The target was a DUF4625 domain-containing protein from Bacteroidota.

Target sequence: MKKLLLFIFVLGAVNMACTDRDDDPTAVNIRIKNSSTIQFDEVVVGDEEHLYEDLAQDSFSEYKEYEMAYRYAYIRITSGEESFVLQPIDFVGEEELPFGLYTYDLNLTEEGEVTLEFVID

Starting binder sequence: QEREYELYYDPERGISAYLYQKDDNNYKAIIYKNGKRWQQSFFRISKKLPEEEVYELILEKIKKFINQ

A model of the two together, with the target as the first chain:
């Protein structure tokens, strides 16, 4: 009886691969990509204090869950003693993201402007 | 050259901030602490607002950073 129960659990786990594609995500999931030439010691997204840490050049963060987000966001990047901010004052013409997986692909211009490329994963 | 506007000046704390307008919808602020660049902020505004209201909104955001 014990070995049969273990076998059933193993089969159940193997068969669940298809349900992941049939189950819509229950949240907006956003990760950061550092496409710049510098280390991001911290990246803060929005007023909800979503914090990402230690993002090397060309690396991705883990996903974090958001209750609500847009294709554009407040971004603060800290590298050493300097920070770089992208501050939307308003979100006119922006719609809330559906549940899913997304990337905010961040870069810096030579003038220190934070750029955000929105990616649907 | 872009027109420089002195947005904040507190010499006792060694803090100053300058505002530059990039175009009708985009502004850049640079905050200095003790003569060193501390923050560079880019503000994007889609609404049409009087210039004075834009300055007040940006100053409010900058003061939150400075005073945290």
């Amino acid at each position: 009886m014990k070995k049969l129960l273990l076998f059933i659990f193993v089969l159940g786990a193997v068969n669940m691969a298809c349900t992941d594609r049939d189950d819509d995500p229950t949240a907006v999931n956003i990760r950061i990509k550092n496409s710049s030439t510098i280390q991001f010691d911290e990246v803060v997204v929005g007023d909800e204090e979503h914090l990402y840490e230690d993002l090397a050049q060309d690396s991705f963060s883990e996903y974090k869950e958001y209750e609500m987000a847009y294709r554009y966001a407040y971004i603060r990047i800290t590298s050493g003693e300097e920070s770089f901010v992208l501050q939307p004052i308003d979100f006119v013409g922006e719609e809330e993201l559906p549940f899913g997986l997304y990337t905010y692909d961040l870069n810096l211009t030579e003038e220190g402007e934070v750029t955000l490329e929105f990616v649907i994963d | 050259q872009e027109r420089e506007y002195e947005l904040y000046y507190d010499p006792e704390r060694g803090i100053s901030a300058y505002l530059y307008q990039k175009d009708d919808n985009n502004y850049k602020a640079i905050i200095y602490k003790n003569g060193k660049r501390w923050q560079q902020s880019f503000f994007r505004i889609s609404k049409k607002l009087p210039e004075e209201e834009v300055y007040e909104l940006i100053l409010e955001k900058i003061k939150k950073f400075i005073n945290q």

All structures and binding effects here were computed, and only experiments could confirm them.

The first variant, Q40->L in the binder's fourth strand, had lower predicted affinity than the starting design, which served as the baseline. Q40 had hydrogen-bonded to target E82 and rested against F84, while its backbone paired with S83 and V85. With leucine the complex could not be modelled reliably, perhaps because a hydrocarbon side chain offers the E82 carboxylate no partner.

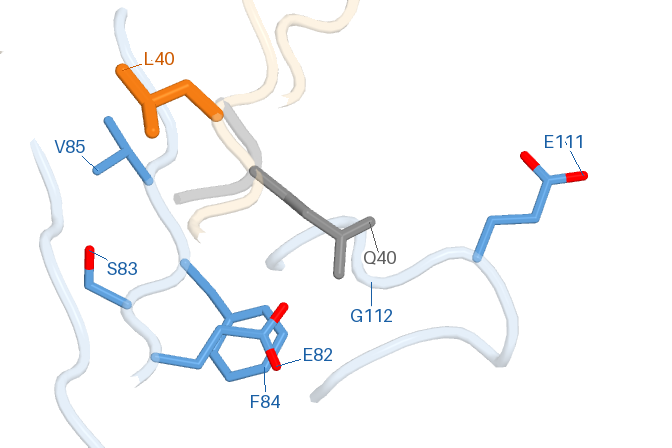
Q40->L laid onto the earlier pose near target E82, S83, F84 and V85, with the old side chain gray, the new one orange and target residues blue. Dashes in these pictures mark polar contacts in a single prediction; a bond that most other predictions lack is treated as absent in the text.

F43->Q, further along that strand, was predicted to be harmful. The phenylalanine had lain against target Q87 and I89, and the variant had no dependable placement. Glutamine was probably a poor substitute for that broad nonpolar surface.

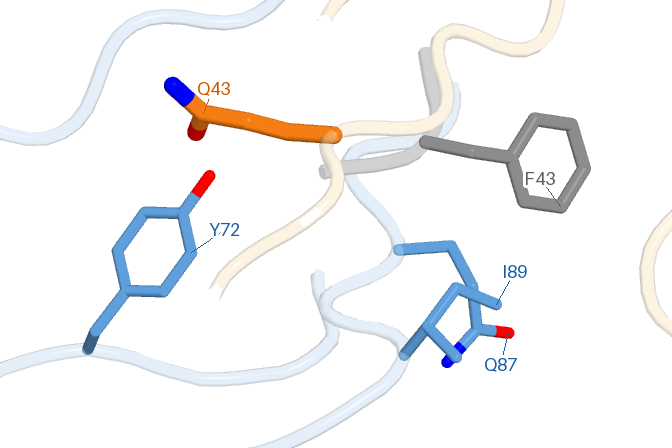
F43->Q laid onto the earlier pose, with target Y72, Q87 and I89.

With I45->P, in the following loop, predicted affinity was much lower. Isoleucine had touched target I89, whereas proline left the binding mode uncertain. Its ring may have distorted the loop through which binder S46 and K47 hydrogen-bonded to target D90.

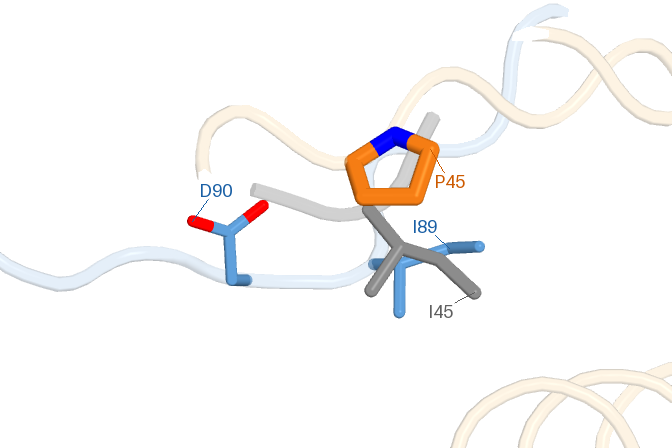
I45->P beside target I89 and D90.

The predicted effect of S41->E was strongly negative. The small serine had sat against target V85 in the middle of the paired strand, and the variant gave no trustworthy complex. A longer side chain may have been hard to fit there, particularly one bringing negative charge toward an acidic target.

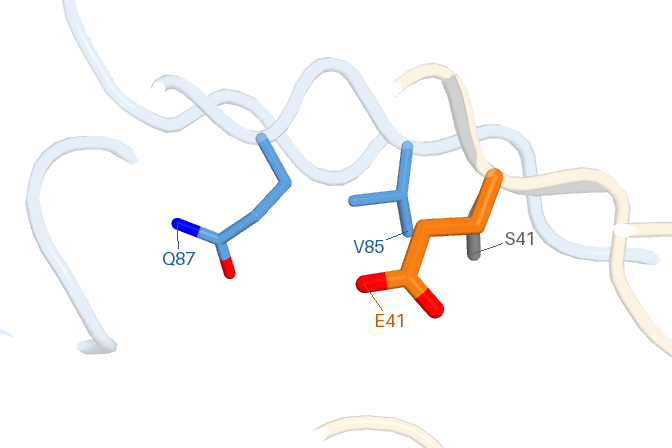
S41->E near target V85 and Q87.

R44->W was predicted to be very harmful. At the end of the fourth strand, the arginine had leaned on target Y72 and made backbone hydrogen bonds with Q87 and I89. No reliable pose emerged with tryptophan, which suggested that a large ring could not replace a flexible, positively charged side chain.

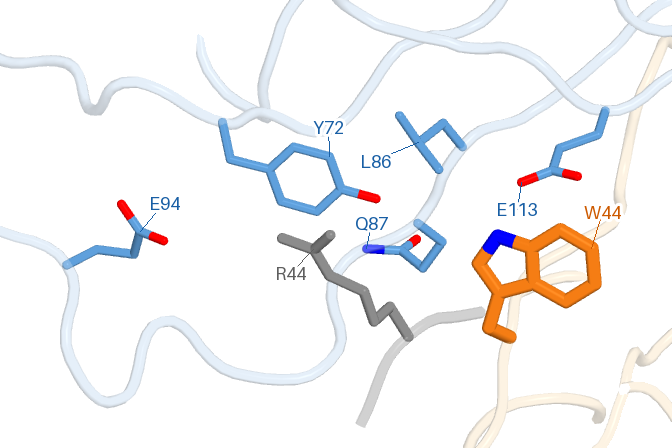
R44->W laid onto the earlier pose, with target Y72, L86, Q87, E94 and E113.

Q40->V lowered predicted affinity. The binder shifted, so that valine touched target V85 and lacked glutamine's bonds to E82, S83 and V85. Binder Q39 took over the pairing with V85 and Y27 reached I89, but R37 lost its salt bridge to target E82 and W38 its backbone bond to S83. Valine generally suits strands, yet without a polar tip it apparently could not hold this one in register.

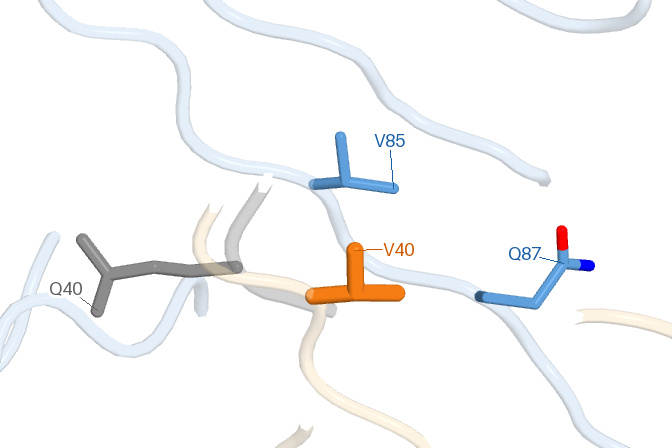
Q40->V with the old binder laid onto the new pose, near target V85 and Q87.

For Q40->K, the predicted effect was negative. Lysine might have paired with target E82, but the pose moved and it lay against V85 instead. The backbone bond to target S83 passed from binder W38 and position 40 to Q39. Positive charge alone did not seem enough to anchor the strand.

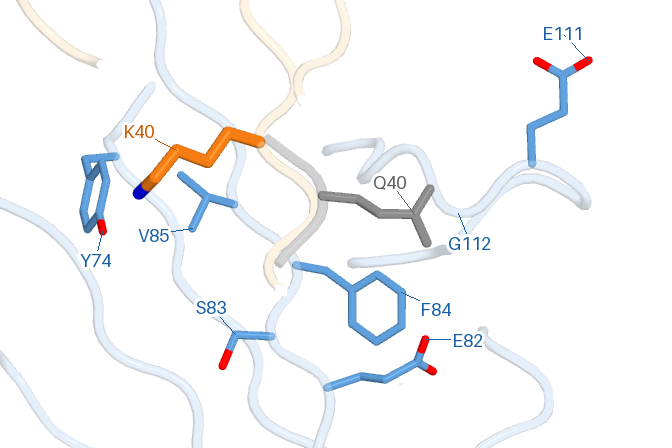
Q40->K near target E82, S83, F84, V85 and E111.

F42->L gave higher predicted affinity and became the baseline. Phenylalanine had lain against target G112 and E113, while leucine met L86 and kept the backbone bonds to V85 and Q87. Binder K28 gained contact with target E113, and K61 drew away from Q87. The smaller, branched side chain probably fitted better, setting one leucine against another.

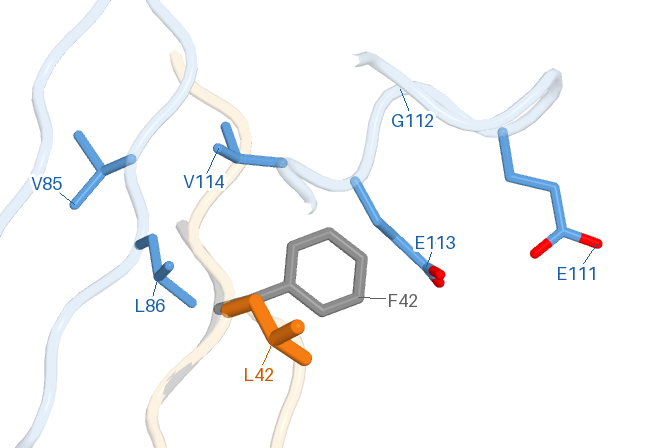
F42->L among target V85, L86, G112, E113 and V114.

On this new background, L57->D in the binder's helix was predicted to be severely harmful. Leucine had only grazed target I89, so lost contact hardly explained why the complex became uncertain. A charge at a nonpolar position may have disturbed how the helix sat against the binder's own sheet.

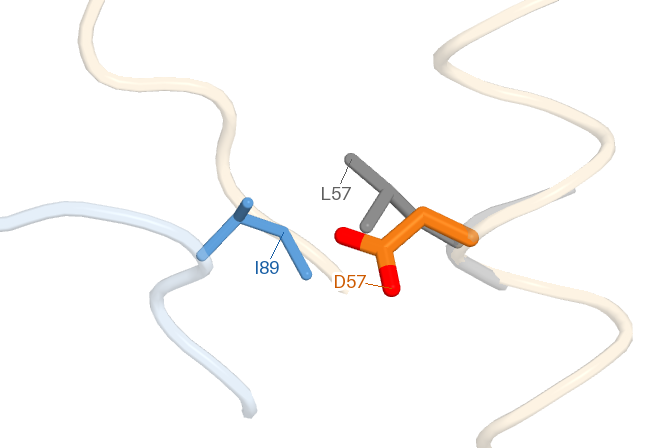
L57->D laid onto the earlier pose, near target I89.

Predicted affinity was far lower with Q39->H. Like glutamine, histidine hydrogen-bonded to target S83 and touched V85. Next door, binder Q40 traded its bond to target E82 for one to the E111 backbone, a bond that binder K28 lost. The rigid ring may have unsettled its neighbours, but these changes did not readily account for so large a drop.

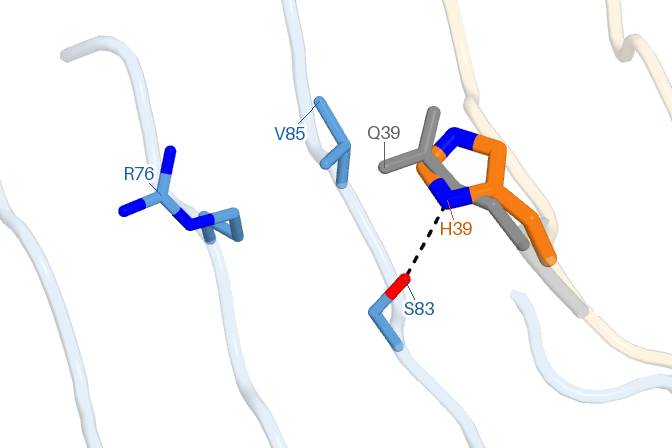
Q39->H with target R76, S83 and V85.

L57->F was predicted to be harmless, with about the same affinity, and the baseline kept leucine. The ring made fuller contact with target I89 and reached Q87, while binder K47 picked up target V92. The position seemed to accept a larger hydrophobic group without profiting from it.

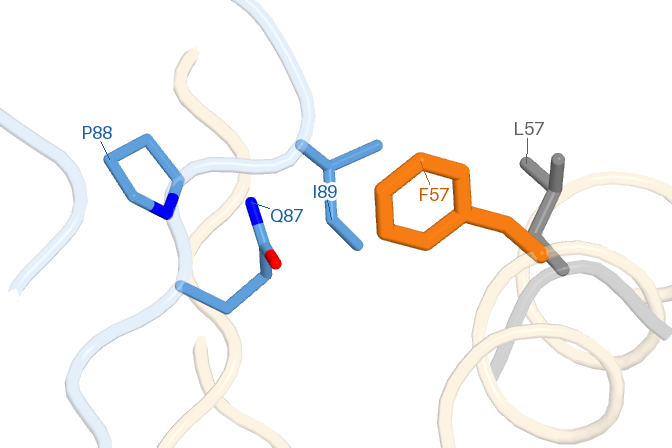
L57->F beside target Q87, P88 and I89.

S41->Q had a negative predicted effect. Glutamine still touched target V85, and binder K28 exchanged its hydrogen bond to the target's E111 backbone for a salt bridge with that residue. The contacts gave no clear cause, but alongside the glutamate result this suggested that length was costly even without charge.

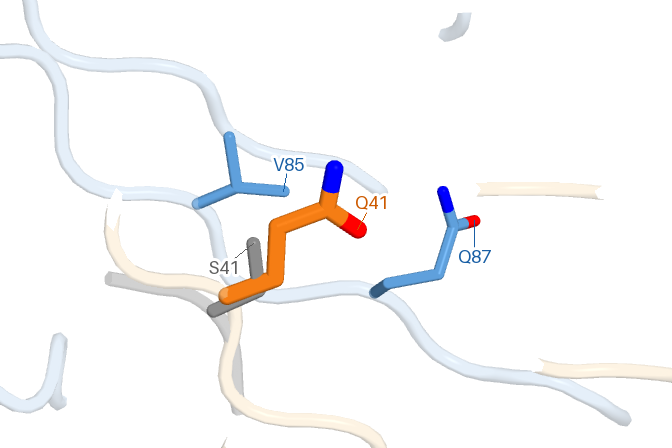
S41->Q near target V85 and Q87.

Predicted affinity was essentially unchanged by K61->R in the helix, and the swap was not kept. Lysine had only brushed target Q87, whereas arginine hydrogen-bonded to it. An exposed bond like this may gain little over the bonds to water that it replaces.

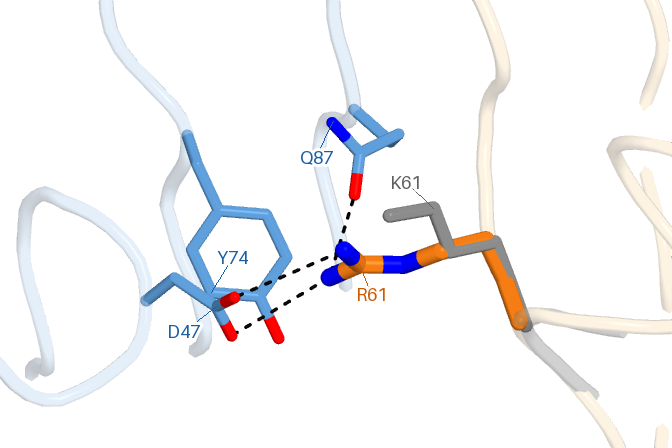
K61->R with target D47, Y74 and Q87.

S41->P was predicted to be highly harmful. Where serine had nestled against target V85, proline yielded no convincing complex. It lacks an amide hydrogen and restricts the backbone, so it probably bent the strand between positions 40 and 42, both of which paired with the target.

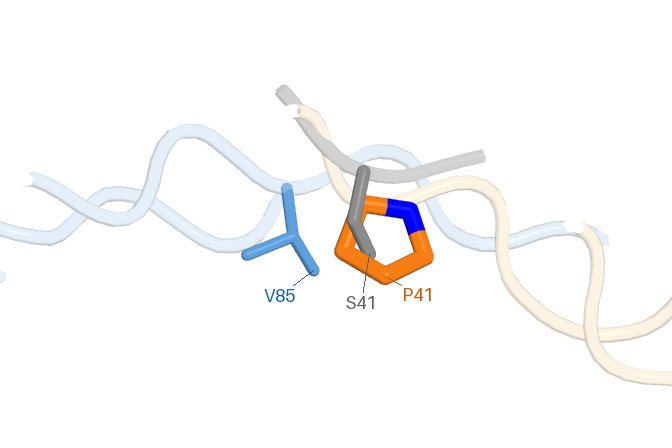
S41->P beside target V85.

The predicted effect of Q40->R was positive, and it joined L42 in the baseline. Arginine turned the hydrogen bond with target E82 into a salt bridge and preserved the strand pairing and the F84 contact. It also reached E111 and G112, hydrogen-bonding to the E111 backbone. Binder K22 and K28 gave up their bonds to target E111, and F43 lost touch with I89. The broad guanidinium group could apparently span E82 and the E111 loop, which lysine's single amine had not done, although lysine was tried before F42->L.

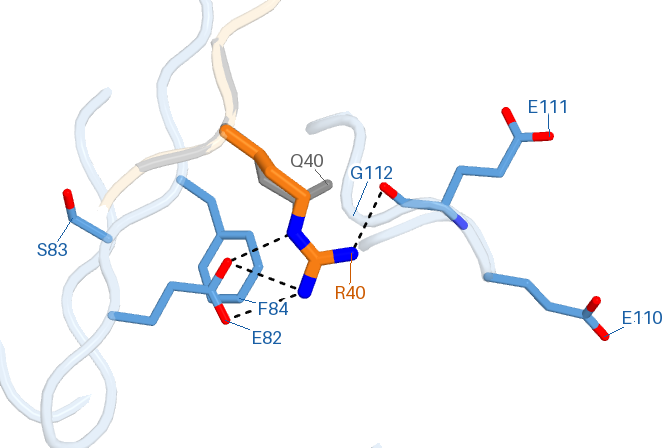
Q40->R among target E82, F84, E111 and G112.

K28->R, in the binder's third strand, lowered predicted affinity. Arginine kept the salt bridge that lysine now made with target E113 and added contact with E111. Further away, however, binder R44 lost target Y72 and K47 no longer rested against D90. The bulkier group may have nudged the binder at the expense of that end of the interface.

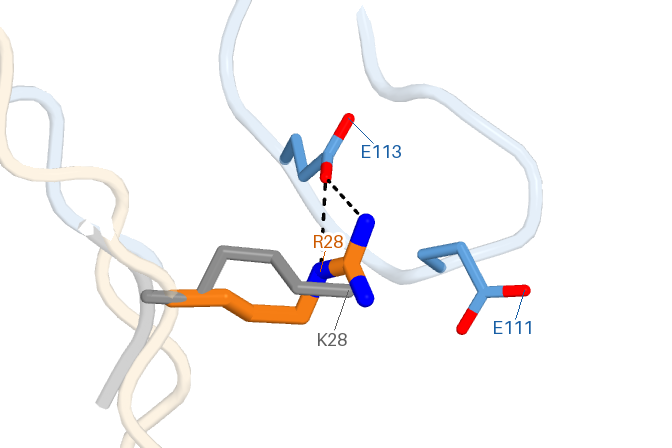
K28->R with target E111 and E113.

Predicted affinity was much lower for R44->L. Arginine's contact with target Y72 and its backbone bonds to Q87 and I89 gave way to an unresolved binding mode. Since tryptophan had fared similarly, hydrophobic bulk seemed unable to stand in for arginine's reach and charge.

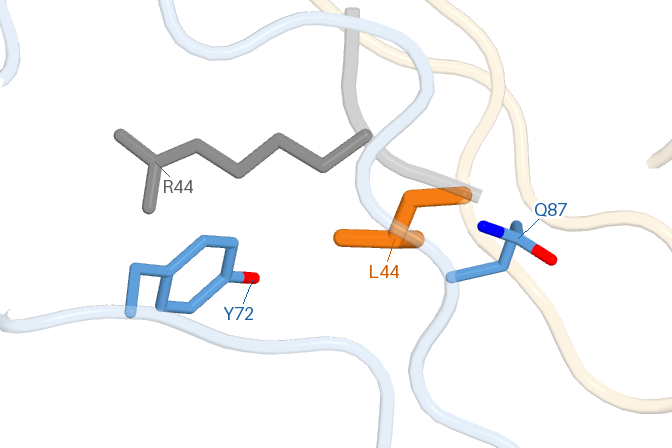
R44->L laid onto the earlier pose, with target Y72 and Q87.

L42->S was predicted to be harmful. Serine retained the backbone bonds to target V85 and Q87 but lost the contact with L86. Leucine's advantage over phenylalanine therefore probably came from a well-fitting hydrophobic shape, and smaller size alone was no benefit.

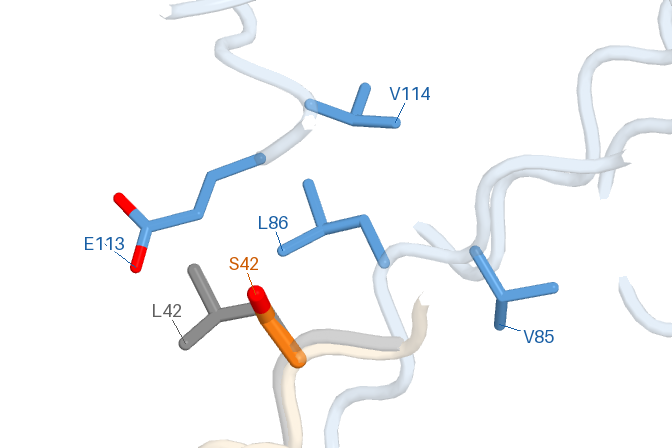
L42->S near target V85, L86, E113 and V114.

The best design overall carried F42->L/Q40->R. Its predicted affinity was far higher than that of the starting design, and its interface was modelled with confidence.

Final binder sequence: QEREYELYYDPERGISAYLYQKDDNNYKAIIYKNGKRWQRSLFRISKKLPEEEVYELILEKIKKFINQ

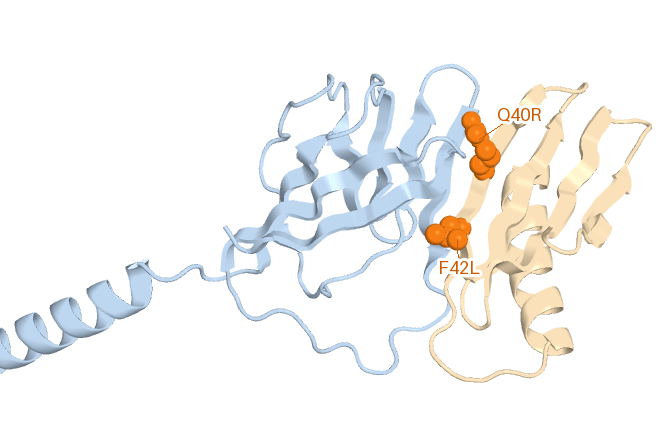
The final complex, with the target pale blue, the binder pale orange and the side chains changed from the start as orange spheres.

The predictions favored a binder whose strand paired with target S83, V85, Q87 and I89 through the backbones of positions 38, 40, 42 and 44, followed by a loop in which S46 and K47 held target D90. Among the side chains tried, they favored arginine at 40 to link target E82 with the E111 backbone, leucine at 42 against L86, and arginine at 44 against Y72. Around these, they preferred glutamine at 39, a small serine at 41, phenylalanine at 43 and isoleucine at 45. Binder K22 and K28 supplied salt bridges to target E113, and position 57 needed to stay hydrophobic, though extra contact from the helix brought no predicted gain.

The models argued against proline at 41 or 45, longer side chains at 41, aspartate at 57, hydrophobic replacements at 40 or 44, and polar ones at 42 or 43. Even mild-looking swaps, such as histidine at 39, lysine at 40 and arginine at 28, were predicted to weaken binding.